Q: Which surface of the target, a rod shape-determining protein from Actinomadura sp. BRA 177, does this 94-residue minibinder cover?
Target: MEAPLAAAIGAGIDIGDPRPRLVVDIGAGIVEMAVVMRGRVHSARSVQYVPDRQAGHTVPRLPEHVRERVAAGVHHLLADLPVPLRRTARDGGLLLTGGGARLPSLPGRLTAEMSLTVTIAPDPARATIRGLAHACRSPDVWRLTSA
Starting binder: GRSRDEELSDLLAFLMPILILLIRELERQSGVQVISPEEAKELERAANRRPSPSRLKNDIHAFVSRQRTVIAEKLDPEAVELFDEIAREVEERL

The predicted pose of the binder on its target:
Amino acid sequence: MEAPLAAAIGAGIDIGDPRPRLVVDIGAGIVEMAVVMRGRVHSARSVQYVPDRQAGHTVPRLPEHVRERVAAGVHHLLADLPVPLRRTARDGGLLLTGGGARLPSLPGRLTAEMSLTVTIAPDPARATIRGLAHACRSPDVWRLTSA
Amino acid sequence: GRSRDEELSDLLAFLMPILILLIRELERQSGVQVISPEEAKELERAANRRPSPSRLKNDIHAFVSRQRTVIAEKLDPEAVELFDEIAREVEERL
């Protein structure tokens, strides 16, 4: 079990689906990007960044240069897929998880930069933890992810 | 082909990676280290050796108890509640 896969489960993705899905986790200081399919992480990338702070608080925005690196990372993930699967992955859109998924204007900016539909997971800061709880309750999840 | 004990050991051994991922997620959310990467790797290797179901159950109980103490000391009450939610699910499988 890997963190992007847990996040996908928590967001309600059917991980047994043979179709690839793009998952992006917007954390404080790290953005993690992955393609998940057939109960596995096919490929993954991350972007580390320094969160902006004001008076000891994190400023609620993702810097433009970080968004550009995220867009490049998603393009590389798509390029790593076999050619026949690239359109399917794009058609599935981008699933946002993590506490930063609700940053103002972020979904719209990512949509514009990548020409992908962007969907925010329910309660996105808790998607990974929900996925881990689901994995504990569901033997089928263990069988799919243990090979 | 496989014995019941071997299947149960496989099932219980997968609970350790889930617990480690939970701790990693709590670390990521808080910015506070709870377990070192080296300790996490050693715990996964120990579970992967597939000790008896009784040994795995005891090791998981001990790990959960120990990590709950560390989390309660280092992290806020919300993190303890999240840990307890997953720990309950894990212990129900034991």

A: The binder's first and fourth helices cover a mostly helical surface. Its middle is hydrophobic, with target Ile129, Leu132, Ala133, Ala135 and Cys136. Target Asp25 and Arg126 lie toward one end, Arg137 and Trp142 toward the other. All structures and binding effects here are computed, and nothing is measured.

Q: What does Ile86Lys/Arg93Val do to the starting binder?

A: Predicted affinity decreases sharply. The complex cannot be modelled reliably, so the new contacts are unknown. Ile86 rests on target Ile129, Leu132 and Ala133, and Arg93 on Trp142. Burying a charged lysine there is probably costly, though either replacement could be responsible.

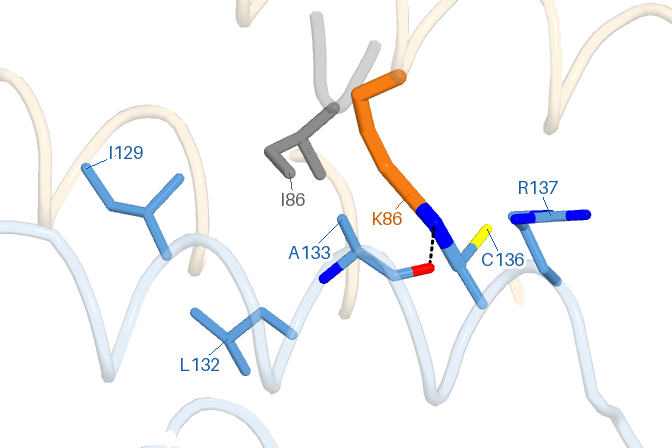
Ile86Lys near target Ile129, Leu132 and Ala133, with the old side chain gray, the new one orange and target residues blue. Dashes in these pictures mark polar contacts in a single prediction; the text counts only contacts that most of the models share.

Q: And Glu25Asp/Leu82Ile?

A: The pair is predicted to be harmless, and the start remains the incumbent. The shorter acid at binder position 25 loses target Ile129 but still faces the like charge of target Asp25. Ile82 keeps Ile129 and loses Arg126. New contacts, including a hydrogen bond from binder Gln29 to target Asp25, may offset the losses.

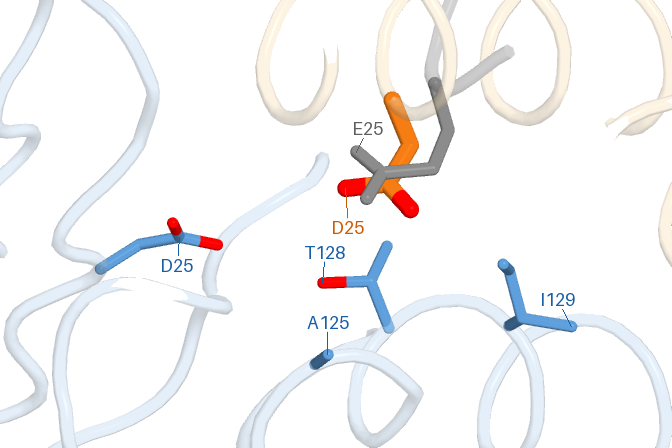
Glu25Asp near target Asp25, Thr128 and Ile129.

Q: How does Phe14Tyr/Leu21Ser/Val90Ala fare?

A: This design is predicted to bind more tightly and becomes the incumbent. Phe14 only grazes target Ser146, whereas Tyr14 lies against Ala135 and Trp142 and hydrogen-bonds to the Ala135 backbone. Ser21 keeps target Leu132 and trades leucine's other packing for a hydrogen bond to the Met1 backbone. Position 90 stays marginal. Tyrosine, offering both a ring and a hydroxyl, is a plausible but unproven source of the gain.

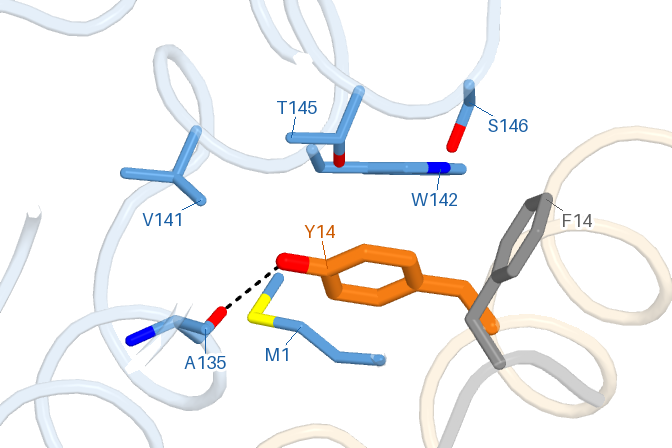
Phe14Tyr near target Ala135, Trp142 and Ser146.

Q: What about Ser21Tyr/Glu78His/Arg93Tyr?

A: It is expected to reduce affinity greatly, and no dependable binding mode emerges. In the incumbent, Ser21 and Arg93 hydrogen-bond to the backbone of target Met1 and Cys136 respectively, and Glu78 forms a salt bridge with Arg126. Bulky rings may fit these sites poorly, but their effects cannot be separated.

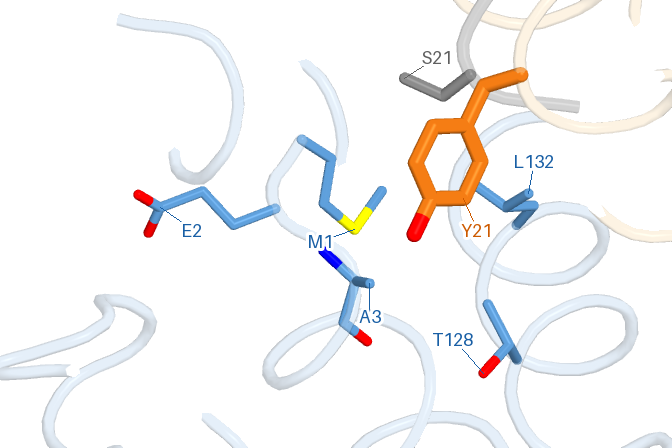
Ser21Tyr near target Met1, Ala3 and Leu132.

Q: What happens with Glu25Val/Leu26Gln?

A: Predicted affinity decreases steeply. Val25 keeps target Thr128 and Ile129 and removes a repulsive charge, yet binder Arg28 loses its salt bridge with target Asp25. Gln26 gives up leucine's faint contact with Ile129. The lost bridge may outweigh the relief from repulsion.

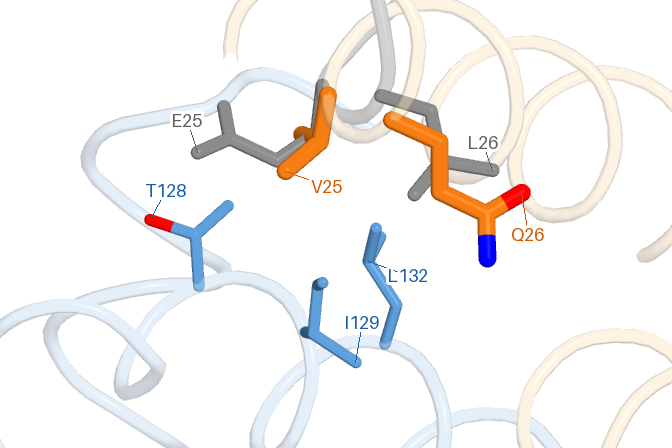
Glu25Val/Leu26Gln near target Thr128, Ile129 and Leu132.

Q: And Ile18Thr/Arg28Gln/Arg93Pro?

A: These are predicted to be very harmful, and the binder's placement becomes uncertain. Threonine brings polarity to where Ile18 covers target Leu132, Ala135 and Cys136. Glutamine lacks the charge that pairs with target Asp25, and proline can disrupt a helix. Any of these could contribute.

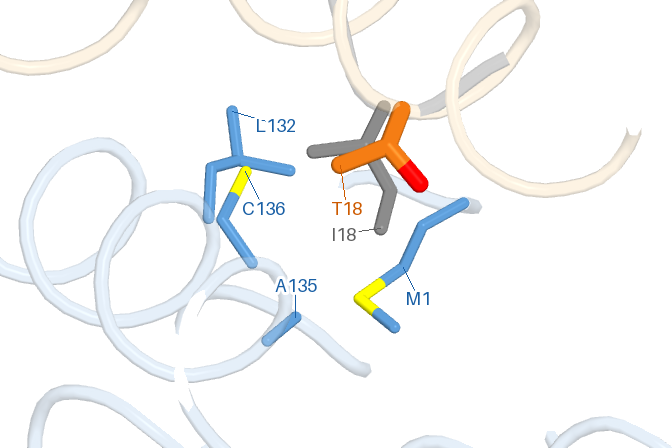
Ile18Thr, overlaid on the earlier design's pose, near target Leu132, Ala135 and Cys136.

Q: How does Tyr14Phe/Leu15Asp/Leu82Ile compare with the incumbent?

A: It is predicted to bind much more weakly. Phe14 keeps target Trp142 but loses both the hydrogen bond and the packing with Ala135. Asp15 abandons Cys136, which leucine covers. Ile82 retains its neighbors, so suspicion falls on the missing hydroxyl and the charge beside a hydrophobic patch.

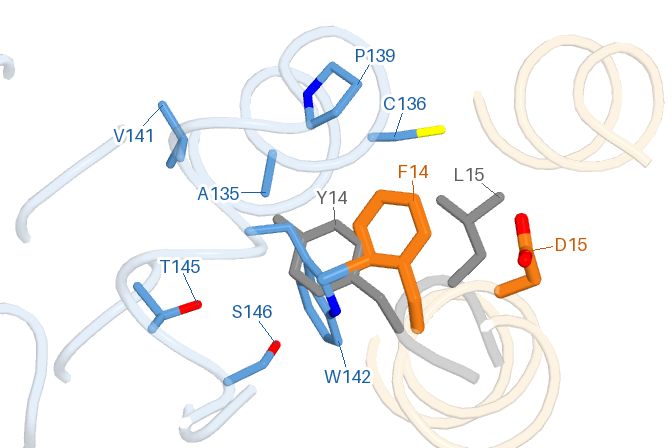
Tyr14Phe/Leu15Asp near target Ala135, Cys136 and Trp142.

Q: What does Asp10Asn/Gln29Asp do?

A: It is expected to reduce affinity substantially. Position 10 only brushes target Trp142 either way. Gln29 donates a hydrogen bond to the target's Ala125 backbone, which the shorter, charged aspartate cannot supply. Binder Tyr14 also loses Ala135, suggesting that the disturbance spreads along the helix.

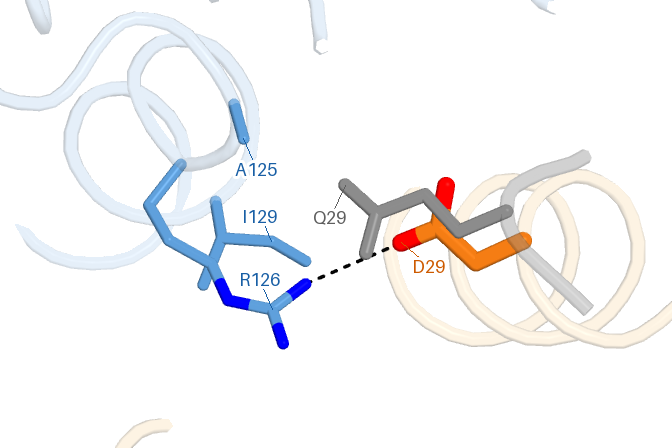
Gln29Asp near target Ala125, Arg126 and Ile129.

Q: And Ile18Leu/Glu25Ile/Glu89Lys?

A: Predicted affinity is about unchanged, so the incumbent stays. The binder shifts: Leu18 trades target Leu132 for Trp142, while Ile25 meets Ala3, Thr128 and Leu132. Lys89 exchanges the salt bridge with Arg137 for a hydrogen bond to the Cys136 backbone. That bridge appears dispensable, at least in this arrangement.

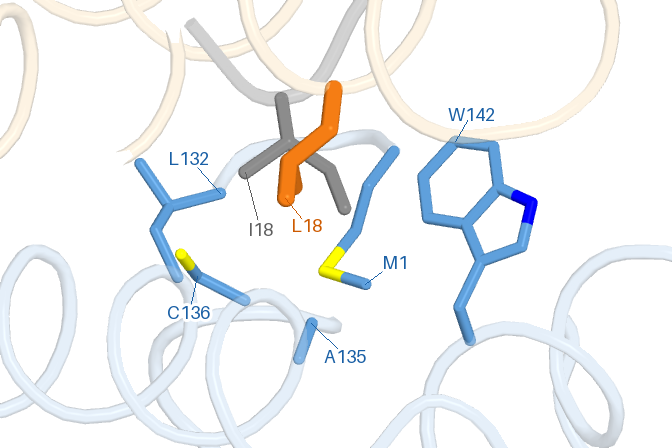
Ile18Leu near target Leu132, Ala135, Cys136 and Trp142.

Q: What about Leu22Lys/Glu89Gly?

A: Predicted affinity decreases drastically, with no trustworthy model of the complex. Leu22 sits against target Ile129, a poor neighbor for a charge. Glycine removes the side chain that pairs with Arg137 and may also loosen the fourth helix.

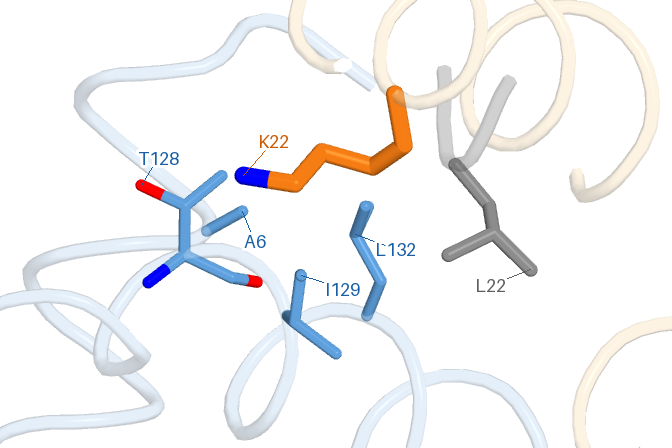
Leu22Lys, overlaid on the earlier design's pose, near target Ile129 and Leu132.

Q: And Leu22Trp/Glu78Asp?

A: The design is predicted to bind far more weakly, and its position on the target is unresolved. Tryptophan may be too large for leucine's place against target Ile129, while aspartate has less reach toward Arg126. Both explanations are inferences.

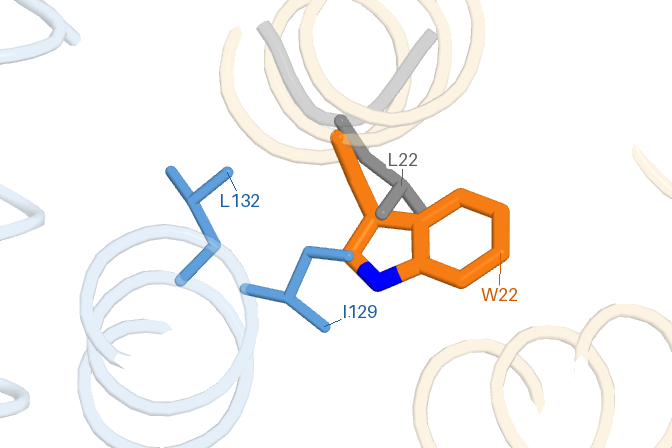
Leu22Trp near target Ile129 and Leu132.

Q: How does Asp10Tyr/Ile18Val fare?

A: It is expected to reduce affinity, though less severely. Tyr10 gains packing on target Trp142, but binder Leu11 loses it. The smaller Val18 keeps Ala135 and touches Met1 while losing Leu132 and Cys136. Extra contact at the rim apparently fails to compensate for thinner coverage of the middle.

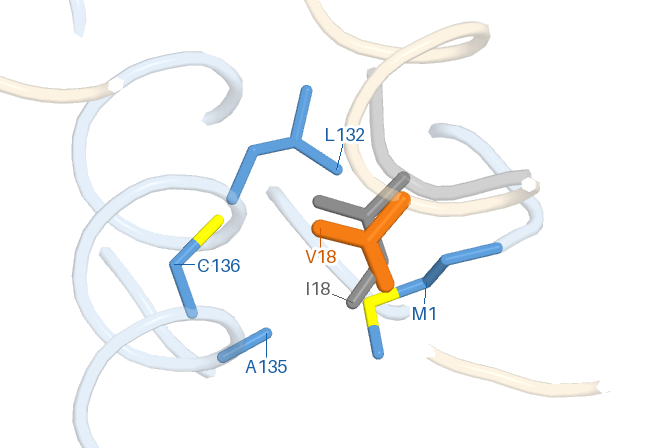
Ile18Val near target Met1, Leu132, Ala135 and Cys136.

Q: What happens with Leu11Val/Arg28Ile?

A: The pair is predicted to be strongly harmful. Val11 still reaches target Trp142, but Ile28 makes no lasting contact where arginine pairs with target Asp25. Binder Tyr14 also loses Ala135. The missing positive charge is a likely contributor.

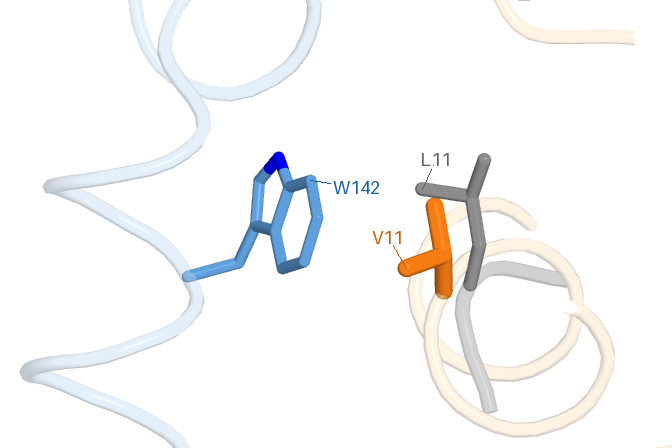
Leu11Val beside target Trp142.

Q: And Glu7Leu/Leu11Tyr?

A: Predicted affinity holds roughly steady, and the incumbent is kept. Position 7 remains peripheral. Tyr11 preserves the packing on target Trp142 and hydrogen-bonds to the Cys136 backbone, while binder Arg93 loses its own bond there. One may simply substitute for the other.

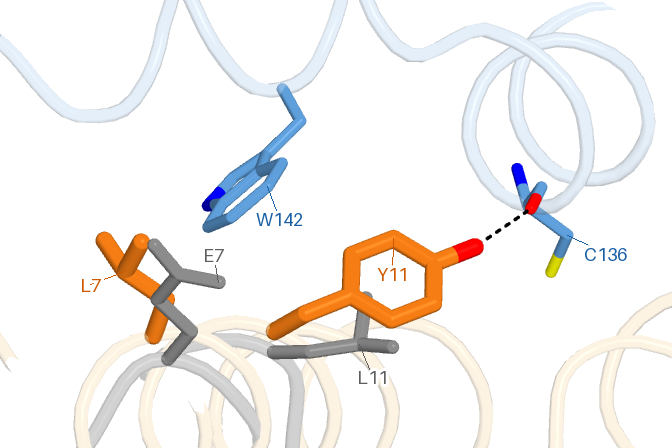
Leu11Tyr/Glu7Leu near target Cys136 and Trp142.

Q: What does Ile86Val/Glu89Ala do?

A: Predicted affinity increases, making this the new incumbent. Ile86, which by now rests only on target Ala133, gives way to a valine touching both Leu132 and Ala133. Ala89 forfeits the salt bridge but lies against Ala133 and Arg137. Smaller side chains may let the fourth helix settle more snugly, though neither replacement is assessed alone.

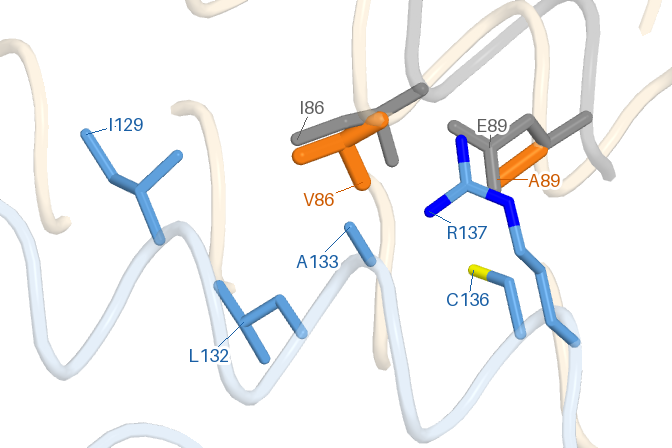
Ile86Val/Glu89Ala near target Leu132, Ala133 and Arg137.

Q: What about Asp10Ser/Arg28Lys/Glu78Gln?

A: Together they are predicted to be harmless, leaving the incumbent in place. Lys28 keeps the salt bridge with target Asp25 and adds one with Glu32. Gln78 loses the bridge to Arg126, and Ser10 stays marginal. Either that bridge matters little or the gain at position 28 balances it.

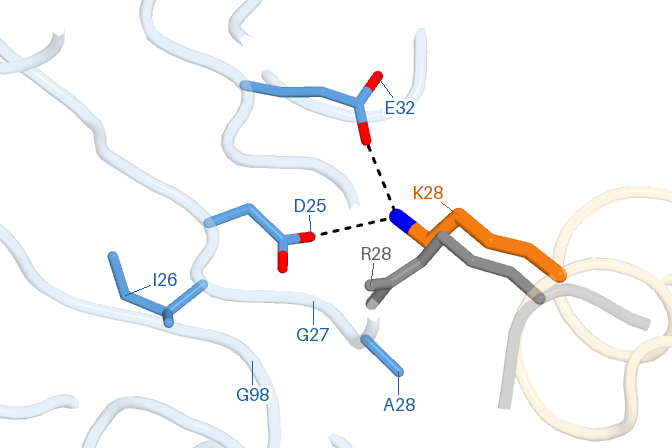
Arg28Lys near target Asp25 and Glu32.

Q: How does Tyr14Ile/Glu85His/Ala90Trp compare?

A: It is expected to reduce affinity markedly. Ile14 retains target Trp142 but loses Ala135 and its hydrogen bond. His85 hardly meets the target. Trp90 gains Cys136, yet binder Val86 loses Leu132, perhaps because the large ring props the helix away. The loss at position 14 echoes the phenylalanine variant.

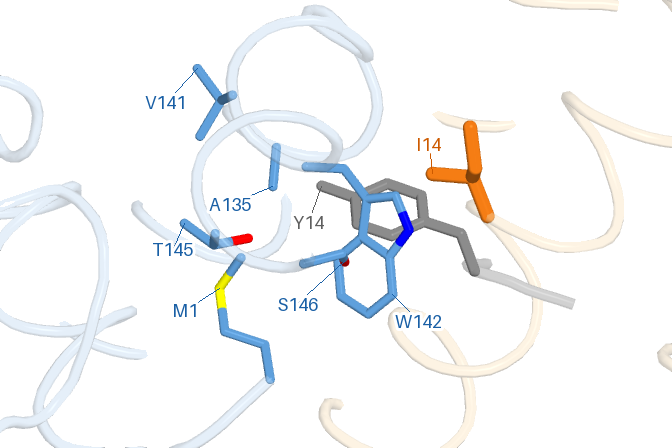
Tyr14Ile near target Ala135 and Trp142.

Q: And Ser21Leu/Leu82Asp?

A: The design is predicted to bind about as tightly, and the incumbent stands. Leu21 swaps serine's hydrogen bond for packing on target Met1, Glu2 and Ala3, keeping Leu132. Asp82 still touches Ile129 and forms a salt bridge with Arg126, which probably makes its charge tolerable. Serine at position 21 thus appears optional.

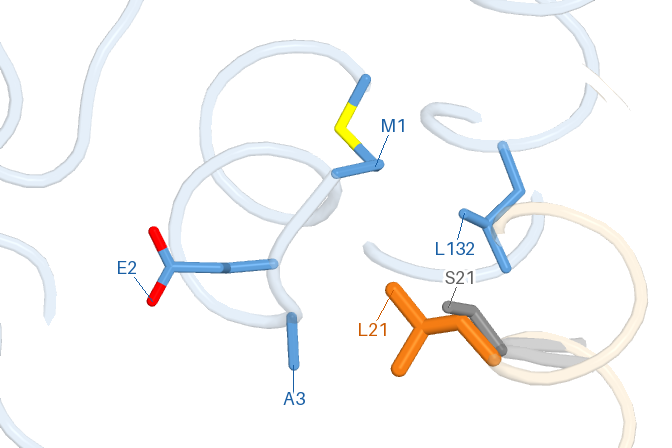
Ser21Leu near target Met1, Glu2, Ala3 and Leu132.

Q: Which design is best overall?

A: The one carrying Phe14Tyr/Leu21Ser/Ile86Val/Glu89Ala/Val90Ala. It is predicted to bind much more tightly than the start, with a confidently modelled interface.
Final binder: GRSRDEELSDLLAYLMPILISLIRELERQSGVQVISPEEAKELERAANRRPSPSRLKNDIHAFVSRQRTVIAEKLDPEAVELFDEVARAAEERL

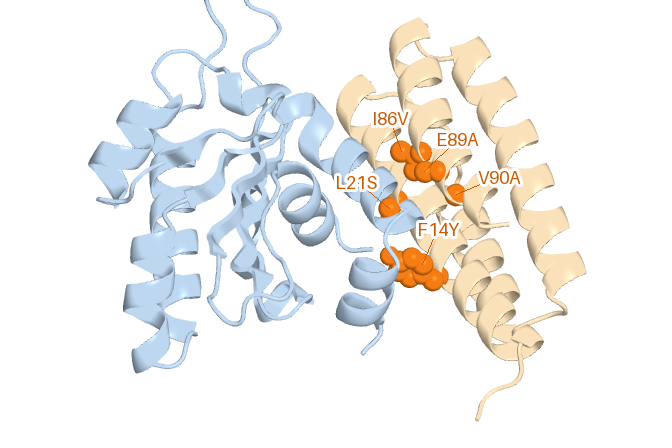
The final complex, with the target pale blue, the binder pale orange and side chains that differ from the start as orange spheres.

Q: What does this target want from a binder?

A: The predictions favor hydrophobic cover along its central helix, with polar anchors at the ends, although combined replacements make each assignment tentative. On the binder's first helix, that means leucine at 15 and 22 and isoleucine or leucine at 18, over target Ile129, Leu132, Ala135 and Cys136. Tyrosine suits position 14, touching Trp142 while bonding to the Ala135 backbone, and leucine or tyrosine suits 11. Position 28 favors arginine or lysine opposite target Asp25, and 29 a donor such as glutamine for the Ala125 backbone.

On the fourth helix, the predictions favor compact valine at 86 and alanine at 89 and 90, with arginine retained at 93. Positions 21 and 82 accept certain polar or nonpolar residues, and the salt bridges from 78 and 89 appear expendable. The changes to avoid, judging by the predicted losses, are charges at 15, 22 or 86, tryptophan at 22 or 90, a smaller residue at 18, helix-breaking glycine or proline, and removal of the hydroxyl at 14 or the positive charge at 28.